# Side-chain variation in a nanobody against ribonuclease 3

The site considered here on bacterial ribonuclease 3, an enzyme that cleaves double-stranded RNA, is a helical surface where leucines, isoleucines and tyrosines lie among charged residues. A binder must cover the nonpolar groups without leaving the polar ones cut off from water and unpaired. Computation, not experiment, supplies every structure here and every verdict on whether a mutation strengthens, weakens or maintains binding.

Target sequence: MPGKNRALLHMLSQLRIKMGDIEHISIALTHPSYYVDDRVKARLNQRLEFLGDAVIDLTISEYLFRHYPEADEGTLTILKSNIVSKTKLARCGRKIGLEGTIRVGKSVRSKGGINDRIIAQIFESLTGAIFLSYGLGKASDYVLYSLKDEIAQVRNKCLAELEPRGTLQMLVERKYGEKPKYITVKTDDNMFISEVFVADRCMGKARGNSKKEAEKLAAKGALTKLSYEGL

Starting nanobody: ELQLVESGGGLVQAGGSLTVSCAASGFTPLPFAVGWSRQAPGKERELVAAIIFHVIINYADTVKGRFTISRDNAKNTLYLQMNSLKPEDTAMYYCAKLDLAELLSFDYWGQGTQVTVSG

Modelled complex:
């Protein structure tokens, strides 16, 4: 180690940061394109990505299992896909400042710099390095912190799917200062048709096996229409 | 380019408390790894606290249990709350950026803020 690196090692020891932890973290933040003649480090970055992908998947799956006990597996899979995708990981990486810490090779820099794929890969490799250095608890904290906005978006969607009447009432009261009004009638075939009105406009209409189901489905329709209209 | 401006220093009696802050400009959010360093007269500069990856917090042994580092991303500000202050904590306090990909660089941004502990 150069004498400059000895001073840095001393400062790291003051904060109880081990050099082995720093090496994994440094490799995780360095895209394989940087390592022209060091295939071992490039391979380790890709292996850290493999490990980090599993940690992210476990963390988000556990979170969803615990917070959505009434959701079936298919619903949990849909919710997870709305949190963890290459696009979502890249957006998350930009929000937490990851892009500015990534080292890439000259070929990447000459081709317009760091793209979404690279950011998502490095988010995964860094998660792997954090897991090896600090254990699952800290790696999970990092993942949940980093994806908190994506998790919140999914929480809001789940509320609209599971409790659409209450969700509609909150939105309509906030936006218009009034409550939605339901008109529900029983049909000739022992079904129910419900229409929900917001500011005297019919915003949703649905049929159900009960008054409650018909009103729930009408509220879902209204939420979709309000979302489409940018409200 | 990152610029960090420290403030909130002053004179405090031993056993007292003080919070220093560091406002960041030229980027959002705060850097990935940030911390506080200090330099007492005639002494080498030392790192006293850091937040790494937004969630991992490390303290030097000399301040652990007395100092608390935190960040407010909405205000783009890093804080160091210092309790149970001792005369040995007297120093100029600086924000630092830690570059973990380049095996840690330790940068100062501005003049620092003086903390003086009397008694």
């Amino acid at each position: 180690m150069p004498g400059k690196n000895r001073a840095l090692l001393h400062m790291l020891s003051q904060l109880r940061i081990k050099m082995g932890d720093i090496e994994h973290i440094s490799i995780a933040l360095t895209h394989p394109s940087y390592y022209v003649d060091d295939r071992v480090k490039a391979r380790l970055n890709q292996r850290l990505e493999f490990l980090g992908d599993a940690v992210i998947d476990l963390t988000i799956s556990e979170y969803l299992f615990r917070h959505y006990p009434e959701a079936d597996e298919g619903t949990l899979t849909i919710l997870k896909s709305n949190i963890v995708s290459k696009t979502k990981l890249a957006r998350c990486g930009r929000k937490i400042g990851l892009e500015g810490t990534i080292r890439v090779g000259k070929s990447v820099r000459s081709k317009g710099g760091i793209n979404d794929r690279i950011i998502a890969q490095i988010f995964e490799s860094l998660t792997g390095a954090i897991f090896l250095s600090y254990g699952l608890g800290k790696a999970s904290d990092y993942v949940l912190y980093s994806l908190k906005d994506e998790i919140a978006q999914v929480r809001n969607k789940c509320l609209a799917e599971l409790e659409p009447r209450g969700t509609l009432q909150m939105l309509v009261e906030r936006k218009y200062g009034e409550k939605p009004k339901y008109i529900t009638v029983k049909t000739d075939d022992n079904m129910f048709i419900s229409e929900v009105f917001v500011a005297d406009r019919c915003m949703g209409k649905a049929r159900g096996n009960s008054k409650k189901e018909a009103e729930k489905l009408a509220a879902k329709g209204a939420l979709t229409k309000l979302s489409y209209e940018g409200l | 380019e990152l610029q960090l401006v420290e403030s909130g220093g002053g004179l405090v009696q031993a056993g007292g408390s003080l919070t220093v802050s560091c406002a960041a400009s030229g980027f959002t959010p705060l850097p990935f790894a940030v911390g506080w360093s200090r330099q007492a007269p005639g002494k080498e500069r030392e790192l006293v606290a850091a937040i790494i990856f937004h969630v991992i917090i490390n303290y030097a042994d000399t301040v652990k249990g007395r100092f608390t580092i935190s960040r407010d991303n909405a205000k783009n500000t890093l804080y160091l709350q210092m309790n149970s202050l001792k005369p040995e904590d007297t120093a100029m306090y600086y924000c630092a950026k830690l570059d973990l990909a380049e095996l840690l660089s330790f940068d100062y941004w501005g003049q620092g803020t003086q903390v003086t502990v009397s008694g």

Numbering is sequential along each chain and follows no antibody scheme. Each mutant is made from and compared with the parent, the best design so far. Mutated residues belong to the nanobody, in its framework or binding loops (CDR1 to CDR3), and the partners they touch belong to the target.

## L100K/A101G

In CDR3, Leu100 rests against target Ile25, while Ala101 touches Leu29 and Arg103 and makes backbone hydrogen bonds to Ser26 and Arg103. The mutant comes out far behind in the prediction and cannot be placed reliably on the target. A charge beside Ile25, a loop loosened by glycine, or both could be responsible.

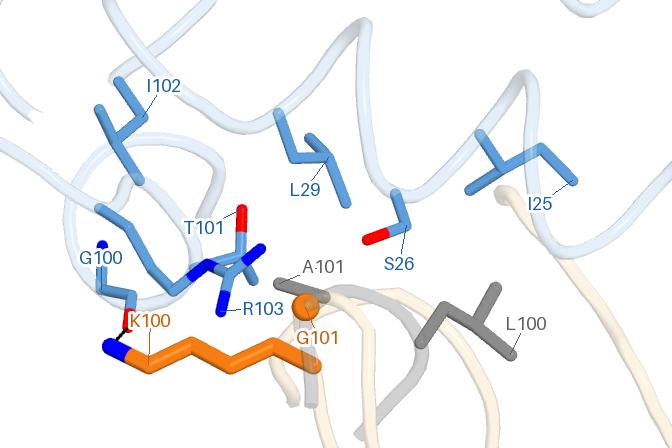
L100K/A101G near target Ile25, Ser26, Leu29 and Arg103, with old side chains gray, new ones orange and target residues blue. Throughout, dashed lines are the polar contacts of just the one model drawn; only those that persist from model to model count as bonds in the text.

## F32L/E102D

Phe32 in CDR1 contacts target Ile96, Leu98, Thr101, Leu126 and Tyr142, and Glu102 in CDR3 forms a salt bridge with Arg103. The prediction puts this mutant ahead, and it becomes the parent. Leu32 keeps only Leu98 and Thr101, while Asp102 preserves the bridge. Leucine may fit more comfortably despite touching less, although the two effects are not separated.

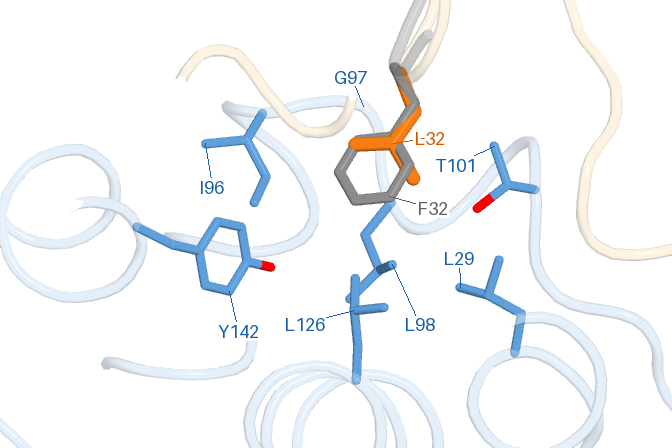
F32L among target Ile96, Leu98, Thr101, Leu126 and Tyr142.

## V34I/D102E

Val34 in CDR1 has no lasting target contact, whereas Asp102 pairs with target Arg103. Mutant and parent come out about level, so the parent stays. Ile34 likewise finds no partner, and Glu102 touches Arg103 without the salt bridge, which suggests that the bridge contributes little.

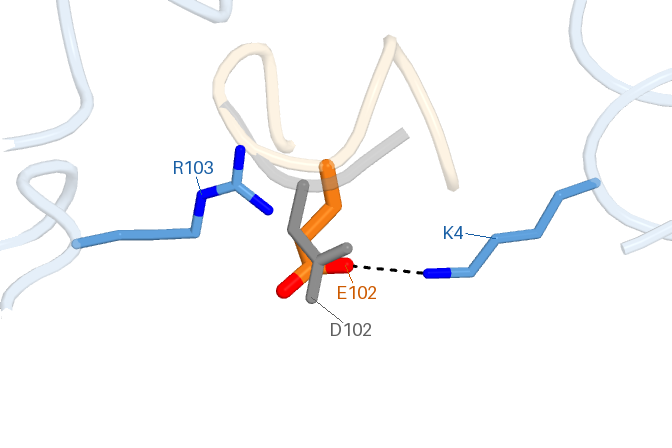
D102E with target Lys4 and Arg103.

## P29D/Y59K

Pro29 in CDR1 lies against target Gly97, and Tyr59 in CDR2 grazes Leu15. This pair falls far behind in the prediction, with no dependable binding geometry. Both mutations replace a ring with a charged side chain, which might disturb loop shape or be costly to shield from water.

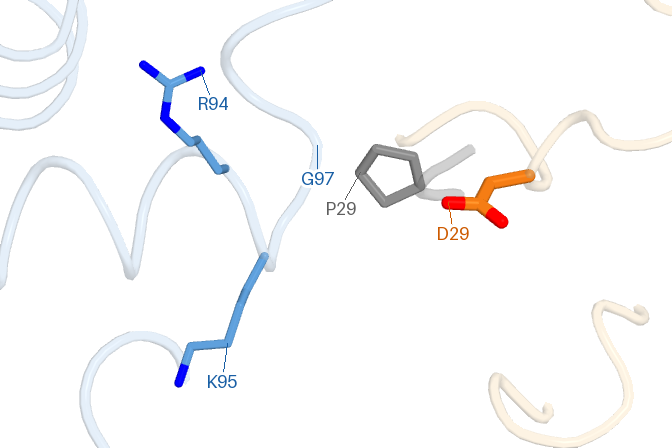
P29D laid onto the parent's pose, near target Arg94, Lys95 and Gly97.

## A50V/I56W

Within CDR2, Ala50 just reaches target Leu15 and Ile56 leans on Tyr134. The mutant comes out far behind. Val50 now meets Met11, and Trp56 spans Ile130, Tyr134 and Lys138, but the nanobody shifts and its Leu47 and Asn58 lose interactions with target Leu15. The added bulk probably forces a poorer overall fit.

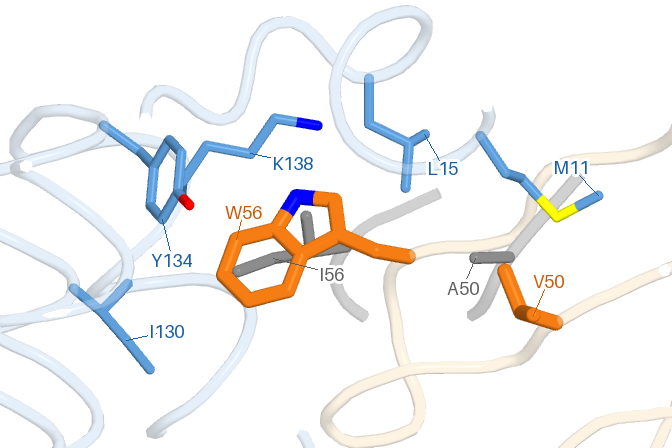
A50V/I56W with target Met11, Leu15, Ile130, Tyr134 and Lys138.

## L32F/L100I

Leu32 touches target Leu98 and Thr101, and Leu100 touches Leu12 and Ile25. In the prediction, the mutant trails its parent. Phe32 regains Ile96 and Leu126, while Ile100 loses Leu12. Either the ring crowds its surroundings or isoleucine, branching nearer the backbone, fits less well; both remain possible.

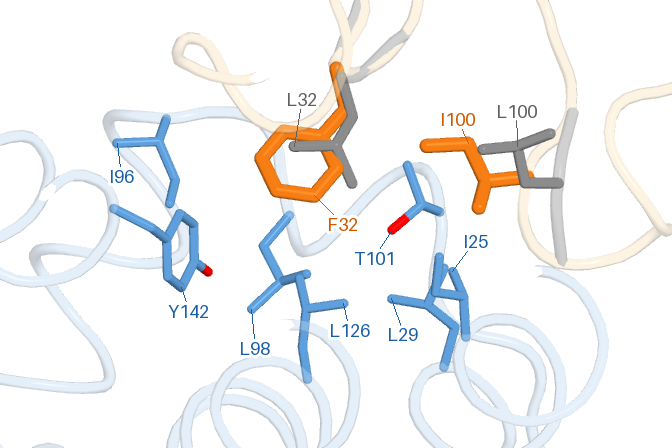
L32F/L100I with target Ile25, Ile96, Leu98, Thr101 and Leu126.

## V55S/F106S

Val55 in CDR2 sits against target Asp141, Tyr142 and Tyr145, and Phe106 in CDR3 against Lys4 and Leu8. The double serine mutant lands far behind, and its position on the target is uncertain. Small hydroxyl-bearing side chains presumably cannot replace the nonpolar cover at these separate patches.

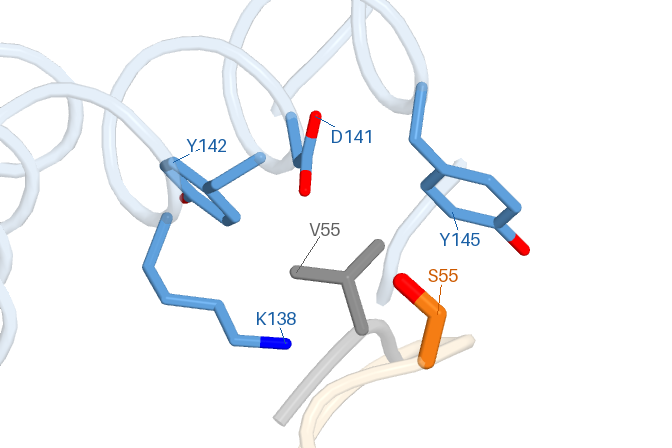
V55S laid onto the parent's pose, near target Lys138, Asp141, Tyr142 and Tyr145.

## V34I/F53V

Val34 lacks a steady partner, while Phe53 in CDR2 contacts target Ile25, Leu126, Ile130 and Tyr142. This mutant comes out ahead in the prediction, and both mutations are carried forward. Ile34 still has no steady contact, and Val53 keeps Leu126 and Ile130. Elsewhere, nanobody Val55 gains a backbone hydrogen bond to target Lys138, and nanobody Asn58 reaches Ile17. Since V34I earlier accompanied no change, valine at 53 is the likelier contributor, perhaps by letting CDR2 settle.

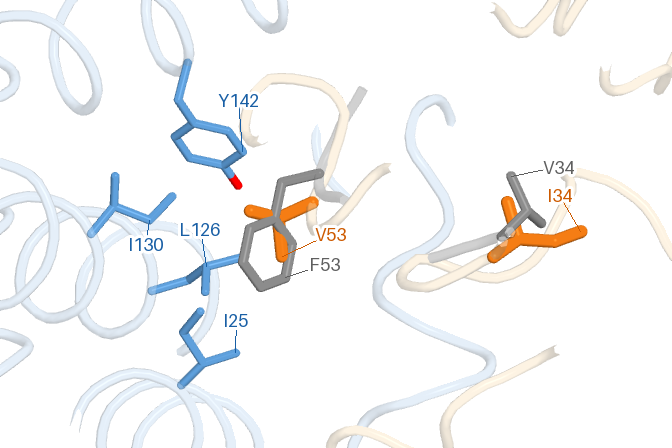
V34I/F53V with target Ile25, Leu126, Ile130 and Tyr142.

## H54D/Y59D

His54 in CDR2 nestles against target Ile96 and Tyr145, hydrogen bonding to the isoleucine's backbone and to the tyrosine. Tyr59 skims Gln14 and Leu15. The prediction leaves the mutant far behind, without a trustworthy model of the complex. Aspartate cannot stand in for histidine as a hydrogen-bond donor, and added negative charge may be repelled by target Asp141.

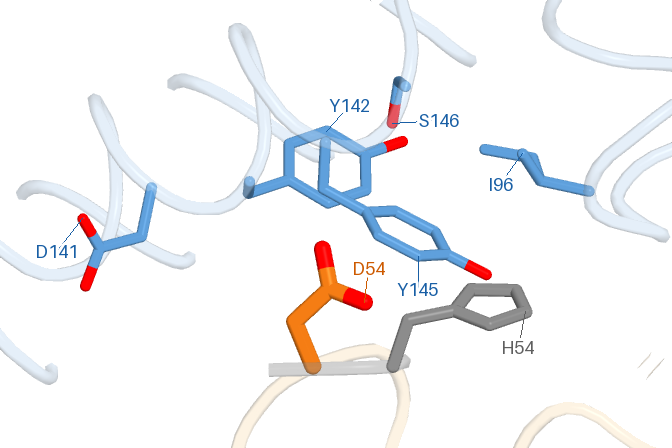
H54D laid onto the parent's pose, near target Ile96, Asp141 and Tyr145.

## V53F/N58S

Val53 contacts target Leu126 and Ile130. Asn58, also in CDR2, touches Leu15 and Ile17 and hydrogen bonds to the Leu15 backbone. The mutant comes out behind. Phe53 recovers Ile25 and Tyr142, but Ser58 loses Ile17 and the hydrogen bond, and nanobody Val55 and Leu100 lose backbone hydrogen bonds too. The ring may displace its neighbours, and serine may be too short.

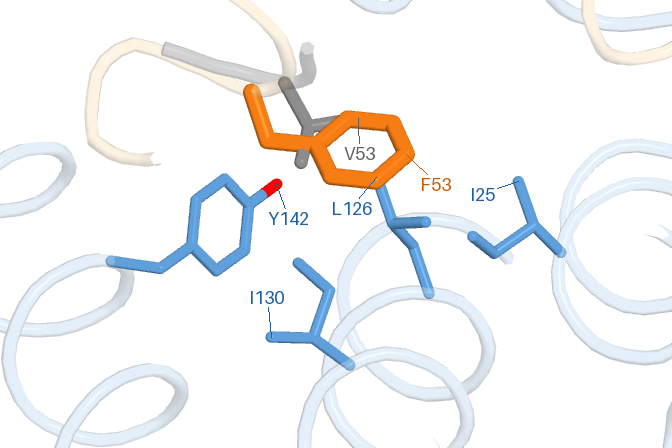
V53F among target Ile25, Leu126, Ile130 and Tyr142.

## P29L/D102K

Pro29 touches target Gly97, and Asp102 holds the salt bridge to Arg103. The pair moves ahead in the prediction and becomes the parent. Nanobody Leu29 only brushes Arg94, Lys95 and Gly97, and Lys102 scarcely meets Arg103. Meanwhile, nanobody Val55 and Ile56 gain packing against target Lys138, and Ala101 against Thr101. The bridge appears dispensable, but the mutated residues' own contacts do not explain the gain.

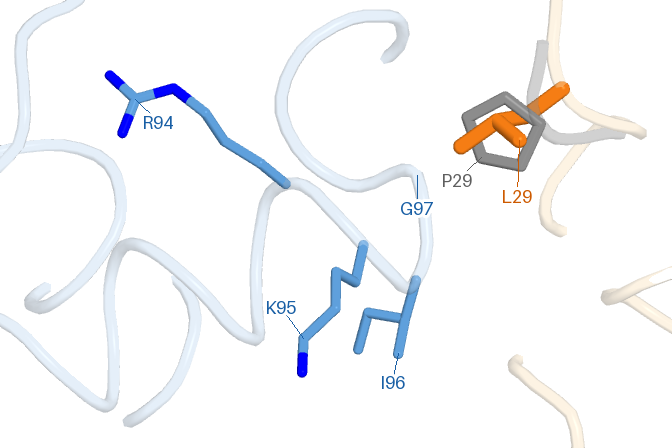
P29L beside target Arg94, Lys95, Ile96 and Gly97.

## H54I/L103S

His54 hydrogen bonds to target Ile96 and Tyr145, while Leu103 in CDR3 covers Ile22, Glu23 and Ser26. Here the mutant falls behind. Ile54 lies against Tyr142 and Tyr145 without hydrogen bonds, and Ser103 has no stable partner. Lost polar pairing and lost packing are both plausible causes.

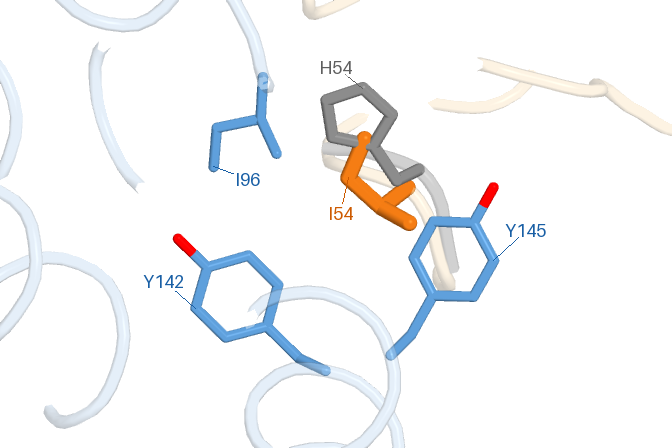
H54I with target Ile96, Tyr142 and Tyr145.

## I52L/A101S

Ile52 in CDR2 lightly contacts target Ile17, Ile22 and Ile25. Ala101 touches Thr101 and Arg103, with backbone hydrogen bonds to Ser26 and Arg103. The prediction places this mutant far behind. The nanobody shifts, bringing Leu52 to target Asp141 and Ser101 to Ala7 and His10. Such movement after modest changes suggests that at least one position has little tolerance for altered shape or polarity.

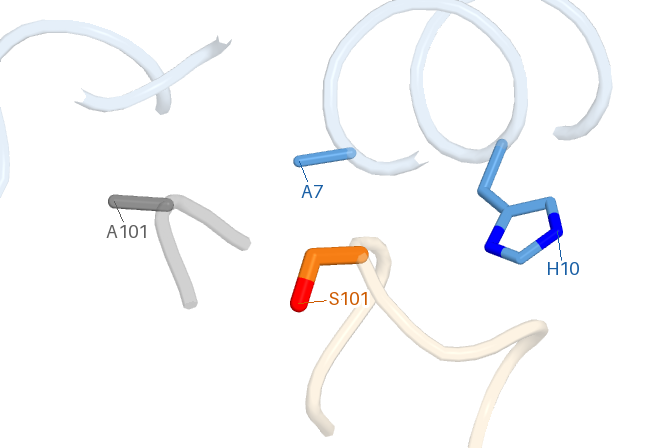
A101S near target Ala7 and His10, with the parent laid onto the mutant's pose.

## L32F/V53F

Leu32 contacts target Leu29, Gly97, Leu98 and Thr101, and Val53 contacts Leu126 and Ile130. With both phenylalanines restored, the design comes out far behind. Phe32 touches Ile96, Thr101 and Leu126, and Phe53 adds Ile25 and Tyr142, but nanobody Leu100 loses Ile22 and its hydrogen bond to Ser26. Both rings reach target Leu126, where their combined bulk may keep the loops from seating well.

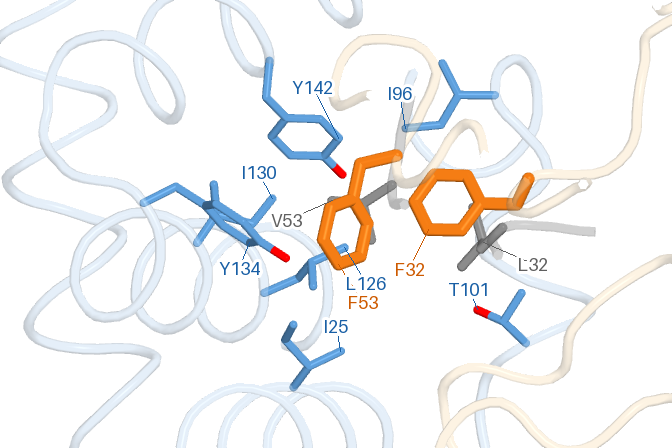
L32F/V53F among target Ile25, Ile96, Thr101, Leu126, Ile130 and Tyr142.

## N58Q/F106M

Asn58 touches target Leu15 and Ile17 and bonds to the Leu15 backbone, while Phe106 now rests on Met11. The mutant is behind in the prediction. Gln58 retains only Ile17, and Met106 makes no persistent contact. The longer amide probably misses the backbone, and flexible methionine may substitute poorly for a flat ring.

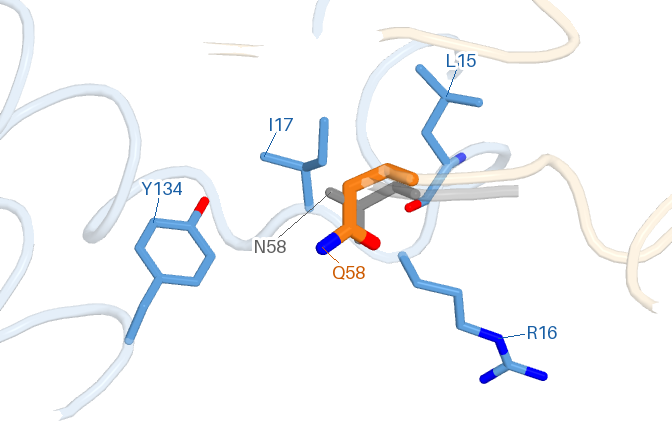
N58Q near target Leu15, Arg16, Ile17 and Tyr134.

## L100H/F106V

Leu100 lies among target Ile22, Ile25 and Leu29, its backbone bonded to Ser26, and Phe106 covers Met11. This combination comes out behind the parent. His100 keeps only Ile25 and Leu29, and Val106 loses Met11. Histidine seems too polar for this aliphatic patch, and valine may lack the necessary reach.

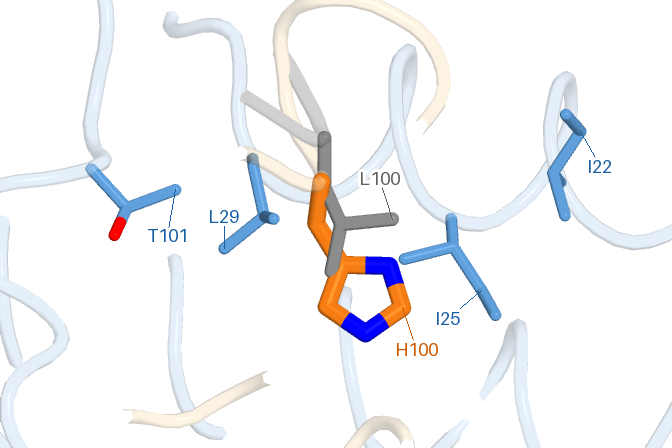
L100H with target Ile22, Ile25, Leu29 and Thr101.

## L32Y/V55K

Leu32 sits against target Leu29, Gly97, Leu98 and Thr101, and Val55 against Lys138, Asp141, Tyr142 and Tyr145. The mutant drops far behind in the prediction, and no reliable arrangement emerges. Tyrosine may crowd position 32 as phenylalanine appears to, while lysine brings length and charge to a site suited to compact valine.

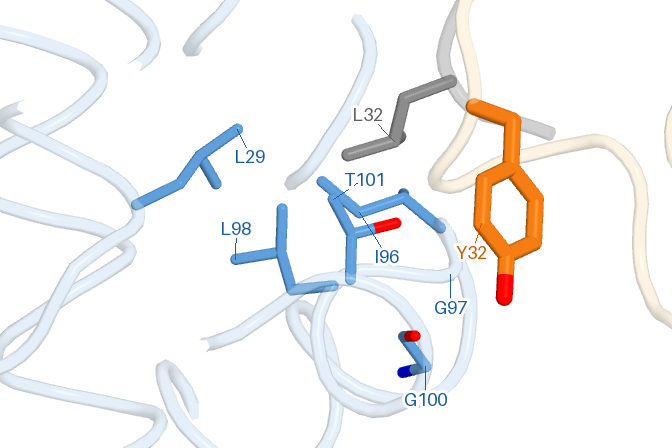
L32Y laid onto the parent's pose, near target Leu29, Gly97, Leu98 and Thr101.

## P29L/F32L/V34I/F53V/E102K

The best design carries these mutations and comes out far ahead of the starting nanobody in the prediction, with a confidently modelled interface.

Final sequence: ELQLVESGGGLVQAGGSLTVSCAASGFTLLPLAIGWSRQAPGKERELVAAIIVHVIINYADTVKGRFTISRDNAKNTLYLQMNSLKPEDTAMYYCAKLDLAKLLSFDYWGQGTQVTVSG

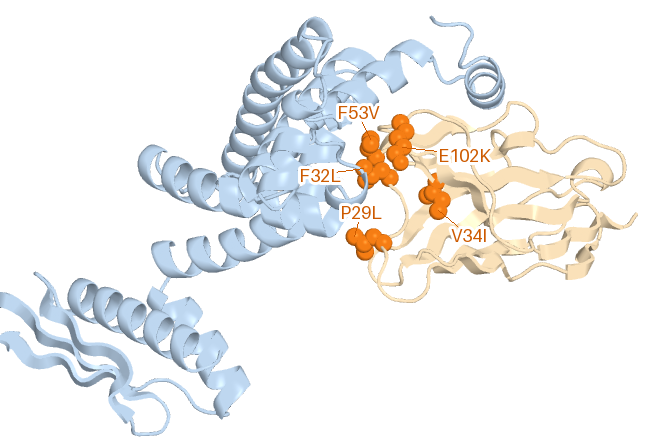
The whole final complex, with the target pale blue, the nanobody pale orange and side chains that differ from the start as orange spheres.

The predictions favor modest aliphatic side chains on this target's hydrophobic surface: nanobody Leu32 against target Leu98 and Thr101, Val53 against Leu126 and Ile130, and Val55 and Ile56 along the helix bearing Tyr134 and Tyr142. In CDR3, they favor Leu100 and Leu103 around target Ile22, alanine at 101 with its backbone bonded to Ser26 and Arg103, and phenylalanine at 106 over Met11. The preferred polar anchors are nanobody His54 and Asn58, both hydrogen bonded to the target backbone, whereas position 102 needs no salt bridge.

Because the mutations come in pairs, these individual preferences remain inferences. Taken together, the predictions argue against aromatic bulk at nanobody positions 32, 53 and 56, charge at 54, 55 and 100, and serine at 55, 103 and 106. They favor side chains that let neighbouring residues keep their interactions over larger ones that simply touch more of the target.